# Reworking a nanobody against an archaeal transcriptional regulator

The target is a winged helix-turn-helix transcriptional regulator from the TACK group of archaea, and the binder is a nanobody. Residues are numbered sequentially along each chain as shown.

Target sequence: MPCGRRSTRKEKPVEGGKEGAKLDDLSKKILDTMKKLGKPVKCGDIAKELGVPVQQVTGKMRSLMKSGLVKKGEGGTYTLA

Starting nanobody: QVQLQESGGGLVQAGGSLRLSCAASGSDSEIFAVDWDRQAPGKQRELVATIFGYAPPDYADSVKGRFTISRDNAKNTVYLQMNSLKPEDTAVYYCNALALSPSYYVSRYWGQGTQVTVSS

Computed backbone of the complex, before any changes:
């Protein structure tokens, strides 16, 4: 079974790296919240902590997983990678 | 920016073992994952193993039970212990790291590669 998809370059390995993508403010807040809580959490728990609609968190969570910063856990939870 | 230096490659007989190292330096960035990839002549690069900060490590099916990825945080070094080596494991092995800068840029950095050759 394949590991999760990475959102980095698909070119052959070269020494060093390419210019990275900047996370937006909501993504920063989601990551900070996950570090603060320190356990697997659902998008709803993150949304409650941040005071935002859960749909905004679920949308960003998909992007964060594609970037490789977050993994899906058990029972619809997410953890830092 | 993150700089990665692989070491530990070489020539080994089938059934033997090697330990690869990937030393990280030169950055304030947080490392979220370190991968070992390999590329054999005429083949596509493949993911071999990944070590994460929080999640359990992941392995390609072809190396499960033979290879172990681990980390020494004090030395900022990730290891790939390769046991029961087969000629099919012959490849250039690259480490790469997924990093988040203090300015919240997500980047992937690659080492130069180290050759592993397994003779029959």
């Amino acid at each position: 079974m394949p590991c999760g998809r990475r959102s980095t370059r698909k070119e052959k390995p070269v020494e060093g790296g390419k210019e990275g993508a900047k996370l937006d403010d909501l993504s920063k807040k989601i990551l900070d919240t996950m570090k603060k809580l320190g356990k697997p959490v659902k998008c709803g728990d993150i949304a409650k902590e941040l005071g935002v609609p859960v749909q905004q968190v679920t949308g960003k969570m998909r992007s964060l997983m594609k970037s490789g910063l977050v993994k899906k856990g058990e029972g619809g939870t997410y953890t830092l990678a | 920016q993150v700089q990665l230096q692989e070491s530990g490659g070489g020539l080994v007989q089938a059934g033997g073992s090697l330990r690869l190292s990937c030393a990280a330096s030169g950055s304030d960035s947080e490392i979220f994952a370190v991968d070992w990839d390999r590329q054999a002549p005429g083949k596509q690069r493949e993911l071999v193993a990944t070590i994460f900060g929080y999640a359990p490590p992941d392995y390609a099916d072809s190396v499960k039970g033979r290879f172990t990825i681990s980390r020494d945080n004090a030395k900022n070094t990730v290891y790939l212990q390769m046991n029961s080596l087969k000629p099919e494991d012959t490849a250039v092995y690259y480490c790469n790291a997924l990093a988040l800068s203090p300015s919240y840029y997500v980047s992937r950095y690659w080492g130069q590669g180290t050759q592993v050759t397994v003779s029959s």

Every structure and every effect on binding described here is computed from models; none has been tested at the bench.

## CDR2 and CDR3: positions 52 and 100 to 108

Trial 1 combines two substitutions in the nanobody, F52W and R108Q. F52, in CDR2, packs against the target's K71 and A81. R108, late in CDR3, sits near the target's R6, a pairing of like charges. Of the two, the incumbent is predicted to be the better binder, by a wide margin, so the starting design stays. The model finds no reliable placement for the variant, which leaves no new contacts to compare. Removing a like-charge clash should not hurt in itself, so the bulkier tryptophan may be the problem, but the pair was not separated.

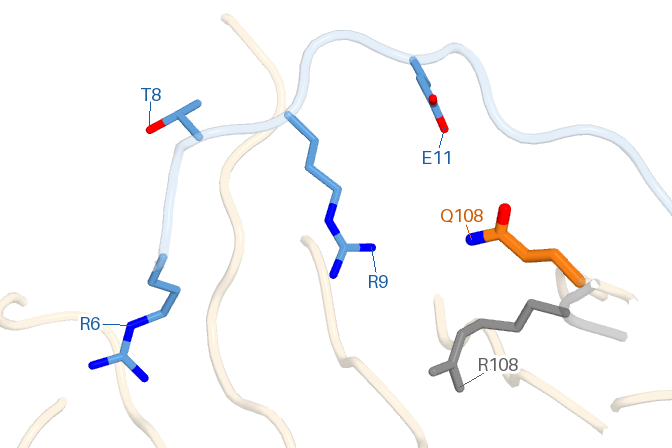
Close-up of R108Q near the target's R6, T8, R9 and E11, with the old side chain in gray, the new one in orange and the target's residues in blue. The close-ups each come from a single predicted structure, whose polar contacts are dashed; the description keeps to bonds found in a majority of the models.

Trial 2 makes a single substitution, V106I. V106 is in CDR3, where its backbone hydrogen-bonds with the backbone of the target's A21 and its side chain packs on L23. With V106I applied, binding to the target is presumably much reduced, and the incumbent is kept. Again the modelled complex loses a dependable arrangement. Isoleucine is just as greasy as valine but slightly larger, so a lack of spare room is the likeliest reading.

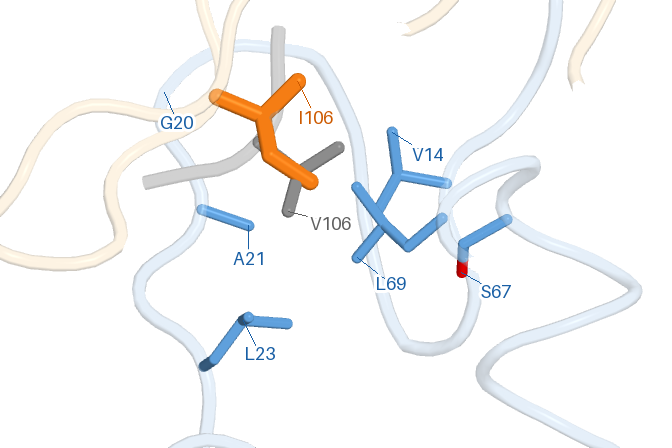
Close-up of V106I with the target's V14, G20, A21, L23, S67 and L69.

Trial 3 brings F52Y and Y105R together. F52 still lies on K71 and A81, while Y105, in CDR3, rests on A21 and K22 of the target. The grip of the double variant is predicted to tighten, and it becomes the new incumbent. Y52 keeps the packing on K71 and A81. R105 now forms a salt bridge with the target's E19, hydrogen-bonds through its side chain to the backbone of G20, and packs on E19 and K22. Elsewhere, the binder's D58 gains a salt bridge with K71, and W110 packs on K12. Opposite charges meeting at E19 offer a plausible reason, though the two substitutions share the credit.

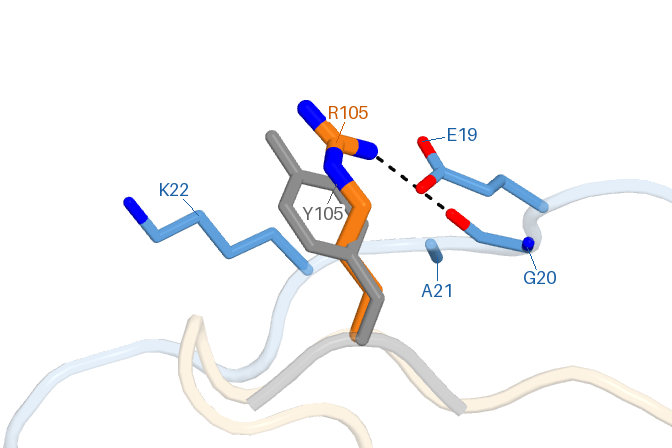
Close-up of Y105R beside the target's E19, G20, A21 and K22.

Trial 4 tests L100F. L100 is a CDR3 residue whose side chain packs on the target's L23. The substitution leaves the nanobody a much weaker binder, according to the prediction, and is not carried forward. No trustworthy pose emerges for F100. Both side chains are hydrophobic, so the larger, flat ring probably fits poorly where leucine did well.

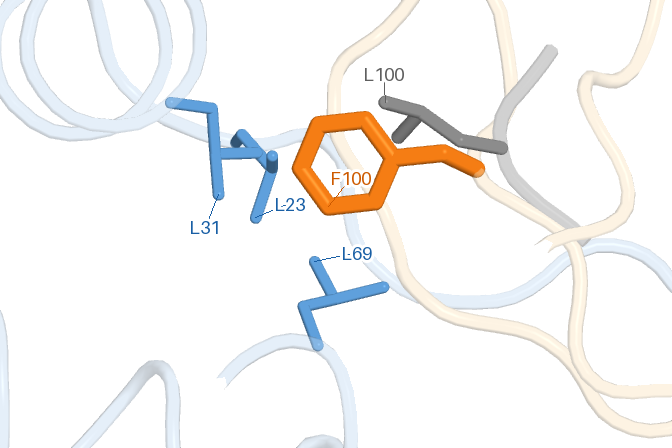
Close-up of L100F, laid onto the earlier design's pose, with the target's L23, L31 and L69.

Trial 5 tests Y104W. Y104 does several jobs in CDR3: its backbone pairs with the backbone of L23, its ring packs on L23 and K28, and its side chain hydrogen-bonds to D32, all on the target. If you make Y104W in this binder, binding is expected to stay about where it was, so the incumbent stands. W104 keeps the backbone pairing and the packing but loses the bond to D32, and W110 lets go of K12. The large aromatic surface that remains may make up for the lost polar contact.

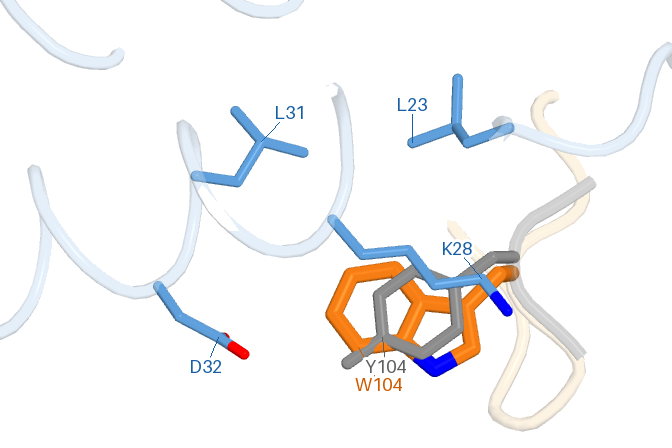
Close-up of Y104W with the target's L23, K28, L31 and D32.

## The CDR2 turn and the CDR1 side

Trial 6 tests Y54R, in CDR2. Y54 packs on the target's L80 and A81, and its backbone hydrogen-bonds with the backbone of A81. Y54R on the binder: predicted binding up vs. the incumbent, and the arginine is carried forward. R54 keeps the backbone bond and the packing on L80 but no longer packs on A81. Away from the substitution, the binder's D35 and D37 both form salt bridges with the target's R9, G53 gains a backbone bond with A81, and W110 loses K12. The new acid-to-arginine pairs may help, but R54's own contacts do not explain the gain.

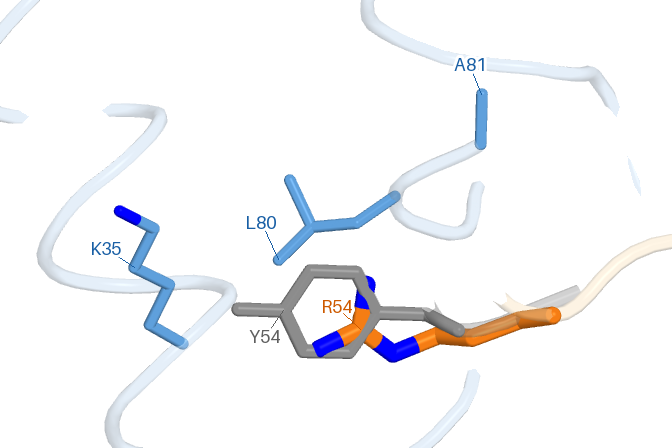
Close-up of Y54R with the target's K35, L80 and A81.

Trial 7 pairs D35W, in CDR1, with V106Q, in CDR3. D35 now holds a salt bridge with the target's R9, and V106 still packs on L23 while its backbone pairs with A21. Between the incumbent and the double variant, the incumbent is predicted to be the far better binder, and it stays. The variant settles into no clear pose. Tryptophan gives up the negative charge facing R9, and glutamine puts a polar group where valine met leucine; either could be to blame, and the trial cannot say which.

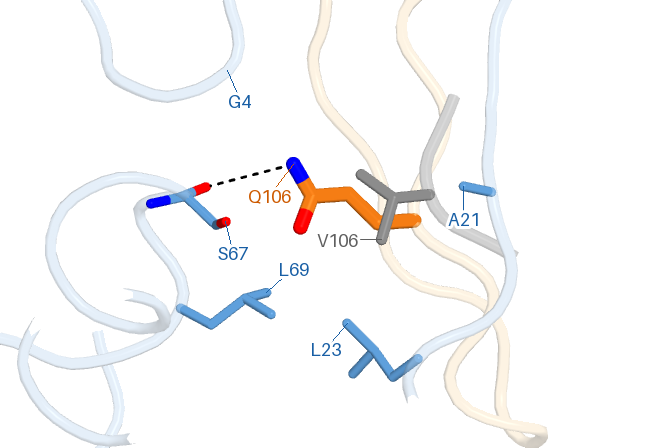
Close-up of V106Q with the target's G4, A21, L23, S67 and L69.

Trial 8 combines Y52V and R105L. In the incumbent, Y52 hydrogen-bonds to the target's K71 and packs on K71 and A81, while R105 holds its salt bridge with E19 and its side-chain bond to the backbone of G20. With both substitutions applied, binding is presumably cut heavily, and neither is kept. The model gives no dependable contacts for V52 or L105. Both replacements are purely hydrophobic and cannot make the polar contacts of the residues they displace, a likely cause that remains shared between them.

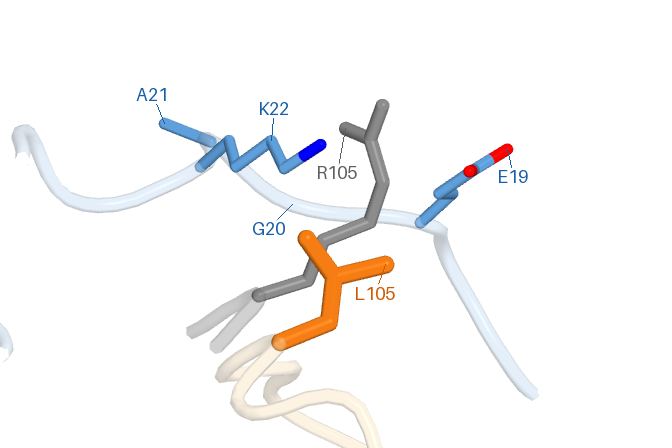
Close-up of R105L, laid onto the earlier design's pose, with the target's E19, G20, A21 and K22.

Trial 9 moves to CDR1 with S29D. S29 has no lasting contact with the target. The grip of the S29D variant is predicted neither to tighten nor to loosen, and the incumbent remains. D29 also finds no lasting partner, and the only listed change is that R105 stops packing on K22. A residue this detached from the target probably has little direct say in binding.

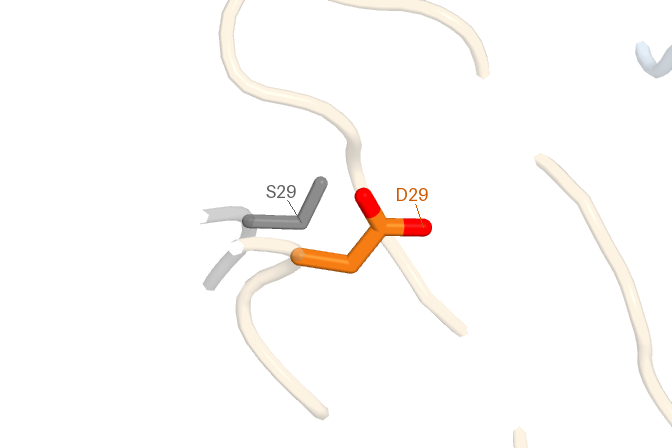
Close-up of S29D, with no target residue near enough to be drawn.

Trial 10 tests G53K, in CDR2. G53 contributes a backbone-to-backbone hydrogen bond with the target's A81. The substitution leaves the nanobody a stronger binder, by prediction, and K53 joins the incumbent. The backbone bond survives. R54 regains packing on A81 but comes close to K35, a like charge, while R45 packs on K10. The salt bridges from D35 and D37 to R9 disappear, as does the like-charge approach of R108 to R9. The lysine side chain has no listed contact of its own, so the contacts leave the improvement unexplained.

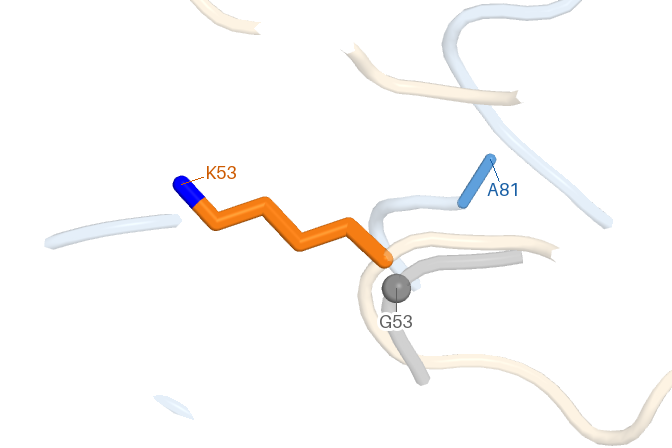
Close-up of G53K with the target's A81.

## CDR2 over K71 and A81

Trial 11 makes Y52L and A55P together. Y52 hydrogen-bonds to the target's K71 and packs on K71 and A81. A55 packs on K71, and its backbone pairs with that of A81. If you make both substitutions, binding is expected to go down sharply, so the incumbent is retained. L52 keeps the packing but not the hydrogen bond, while P55 loses the backbone pairing and has only a marginal touch on K71. The whole pose shifts: D35 regains R9, but R45 loses K10 and R54 loses its packing on L80. Proline's rigid ring may suit this stretch of backbone poorly.

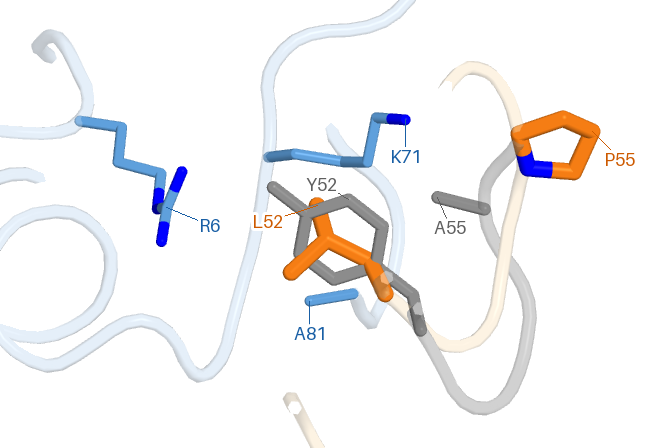
Close-up of Y52L and A55P with the target's R6, K71 and A81.

Trial 12 tests Y52L alone, against the same Y52 contacts with K71 and A81. Y52L on the binder: predicted binding down vs. the incumbent, plainly but less severely than in the previous trial. L52 still packs on K71 and A81, and the hydrogen bond to K71 is gone again. F32 gains packing on A81, and R54 makes a side-chain bond to that residue's backbone, but K53 loses its backbone bond there and R45 loses K10. The missing polar contact from tyrosine is the likeliest reason. Comparing the two trials also suggests that A55P adds harm of its own.

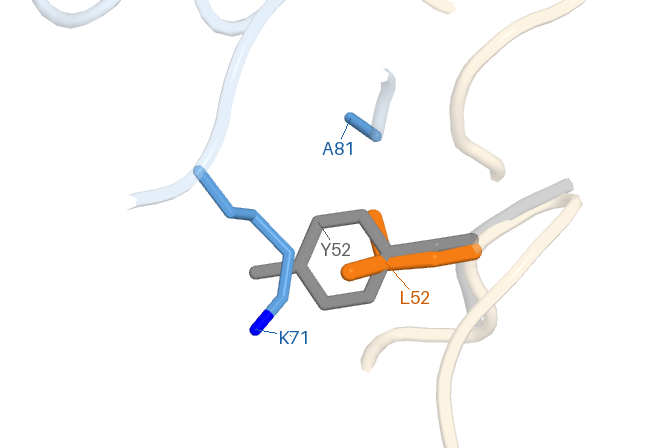
Close-up of Y52L with the target's K71 and A81.

## The hydrophobic patch and the CDR3 tip

Trial 13 pairs F32H, in CDR1, with L98F, in CDR3. F32 packs on the target's L69, and L98 packs on G68 and L69. The better binder of the two is predicted to be the incumbent, by a large margin, and it holds its place. The variant has no well-defined pose. Histidine is more polar than phenylalanine, and phenylalanine is bulkier than leucine, so either change could disturb the packing around L69.

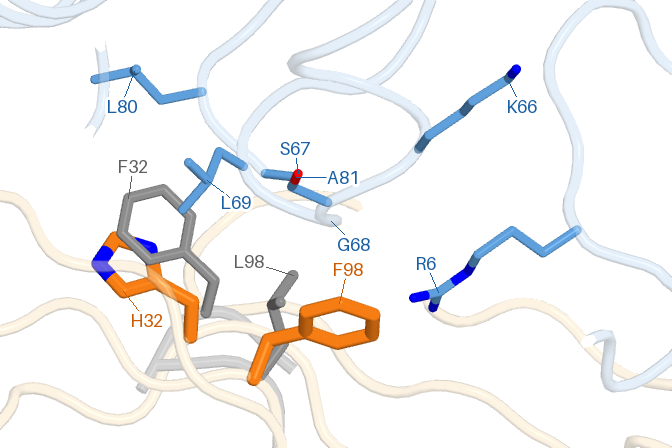
Close-up of L98F and F32H with the target's R6, K66, S67, G68, L69, L80 and A81.

Trial 14 combines Y104V and R105T. Y104 has its backbone bond with L23, its packing on L23, K28 and D32, and its side-chain bond to D32; R105 has E19, G20 and K22. With both applied, binding is presumably far lower, and the incumbent stays. V104 keeps the backbone bond and the packing on L23 and K28 but loses D32 entirely. T105 packs only on G20 and A21, without the salt bridge to E19. W104 earlier coped without the D32 bond, so the lost aromatic ring, the lost charge or both seem likelier causes.

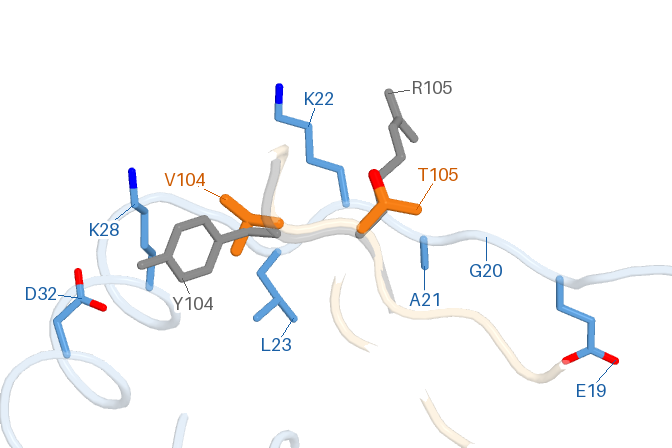
Close-up of Y104V and R105T with the target's E19, G20, A21, K22, L23, K28 and D32.

## The far end of CDR2

Trial 15 tests Y59F, which removes a hydroxyl from a residue with no lasting contact with the target. The grip of the Y59F variant is predicted to hold about level, neither tighter nor looser, and the incumbent is unchanged. F59 makes no lasting contact either. R105 adds packing on G20, while R45 and W110 both lose K10. With no partner for that hydroxyl on the target, its removal probably costs little.

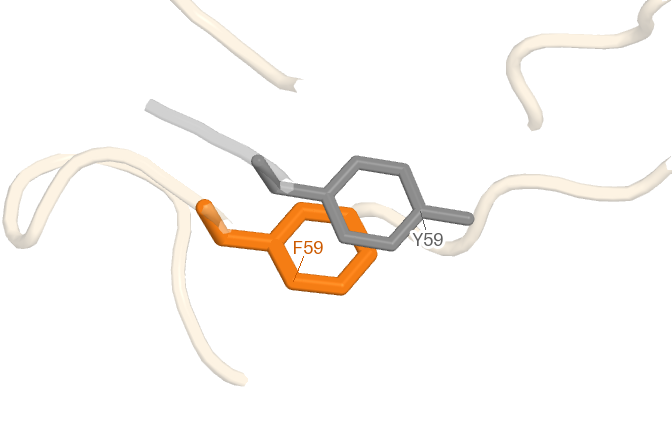
Close-up of Y59F, with no target residue near enough to be drawn.

Trial 16 makes P57T and D58E together. P57 has no lasting contact with the target, while D58 forms a salt bridge with K71. The pair leaves the nanobody a stronger binder, by prediction, and both substitutions are carried forward. T57 still touches nothing lasting, and E58 keeps the bridge to K71. F32 gains packing on A81 and D35 regains its bridge to R9, while R45 and W110 lose K10. Glutamate preserves the needed charge on a longer side chain, which may help, but the two substitutions cannot be told apart.

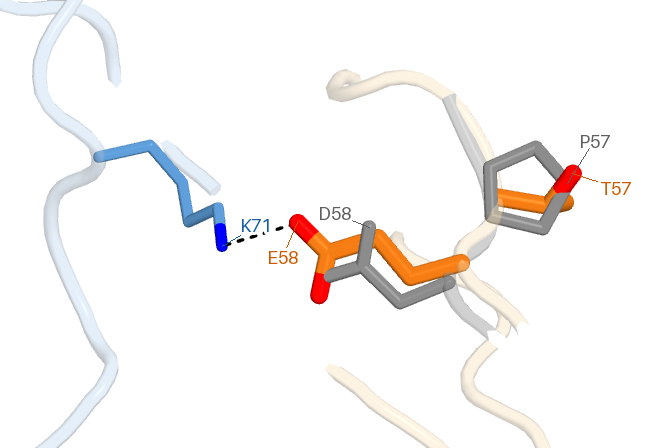
Close-up of D58E and P57T with the target's K71.

The last incumbent is the best design overall. It carries F52Y, G53K, Y54R, P57T, D58E and Y105R, and is predicted to bind far better than the starting nanobody.

Final nanobody: QVQLQESGGGLVQAGGSLRLSCAASGSDSEIFAVDWDRQAPGKQRELVATIYKRAPTEYADSVKGRFTISRDNAKNTVYLQMNSLKPEDTAVYYCNALALSPSYRVSRYWGQGTQVTVSS

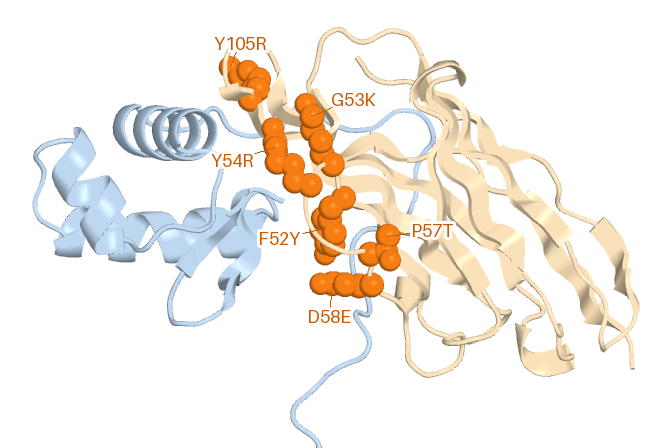
The whole final complex, with the target in pale blue, the binder in pale orange and the side chains that differ from the start as orange spheres.

## What this target wants from a binder

The predictions favor a CDR3 that fits closely along the target's A21 to L23 stretch. Position 106 wants valine: isoleucine alone fares far worse, and glutamine fails in company with D35W. Position 100 wants leucine rather than phenylalanine. Position 104 favors a large aromatic, with tyrosine and tryptophan about equal. Position 105 appears to want arginine, which can reach E19 and G20; leucine and threonine both appear in failed pairs, so their share of the blame is uncertain.

In CDR2, tyrosine at 52 is favored for combining packing with a hydrogen bond to K71, and leucine alone is worse. Lysine at 53 and arginine at 54 each help on their own, for reasons the contacts leave unclear. Proline at 55 is best avoided, and an acid at 58 suits K71, with glutamate favored only as part of a pair.

Around L69, the safer course is to keep F32 and L98, though their replacements were tried only together. An acid at 35 matches R9, but its value was never isolated. Positions 29 and 59 make no lasting contact, and the substitutions tried there change little. Overall, the predictions favor matching the target's charges at the rim and avoiding extra bulk or misplaced polarity in the packed center.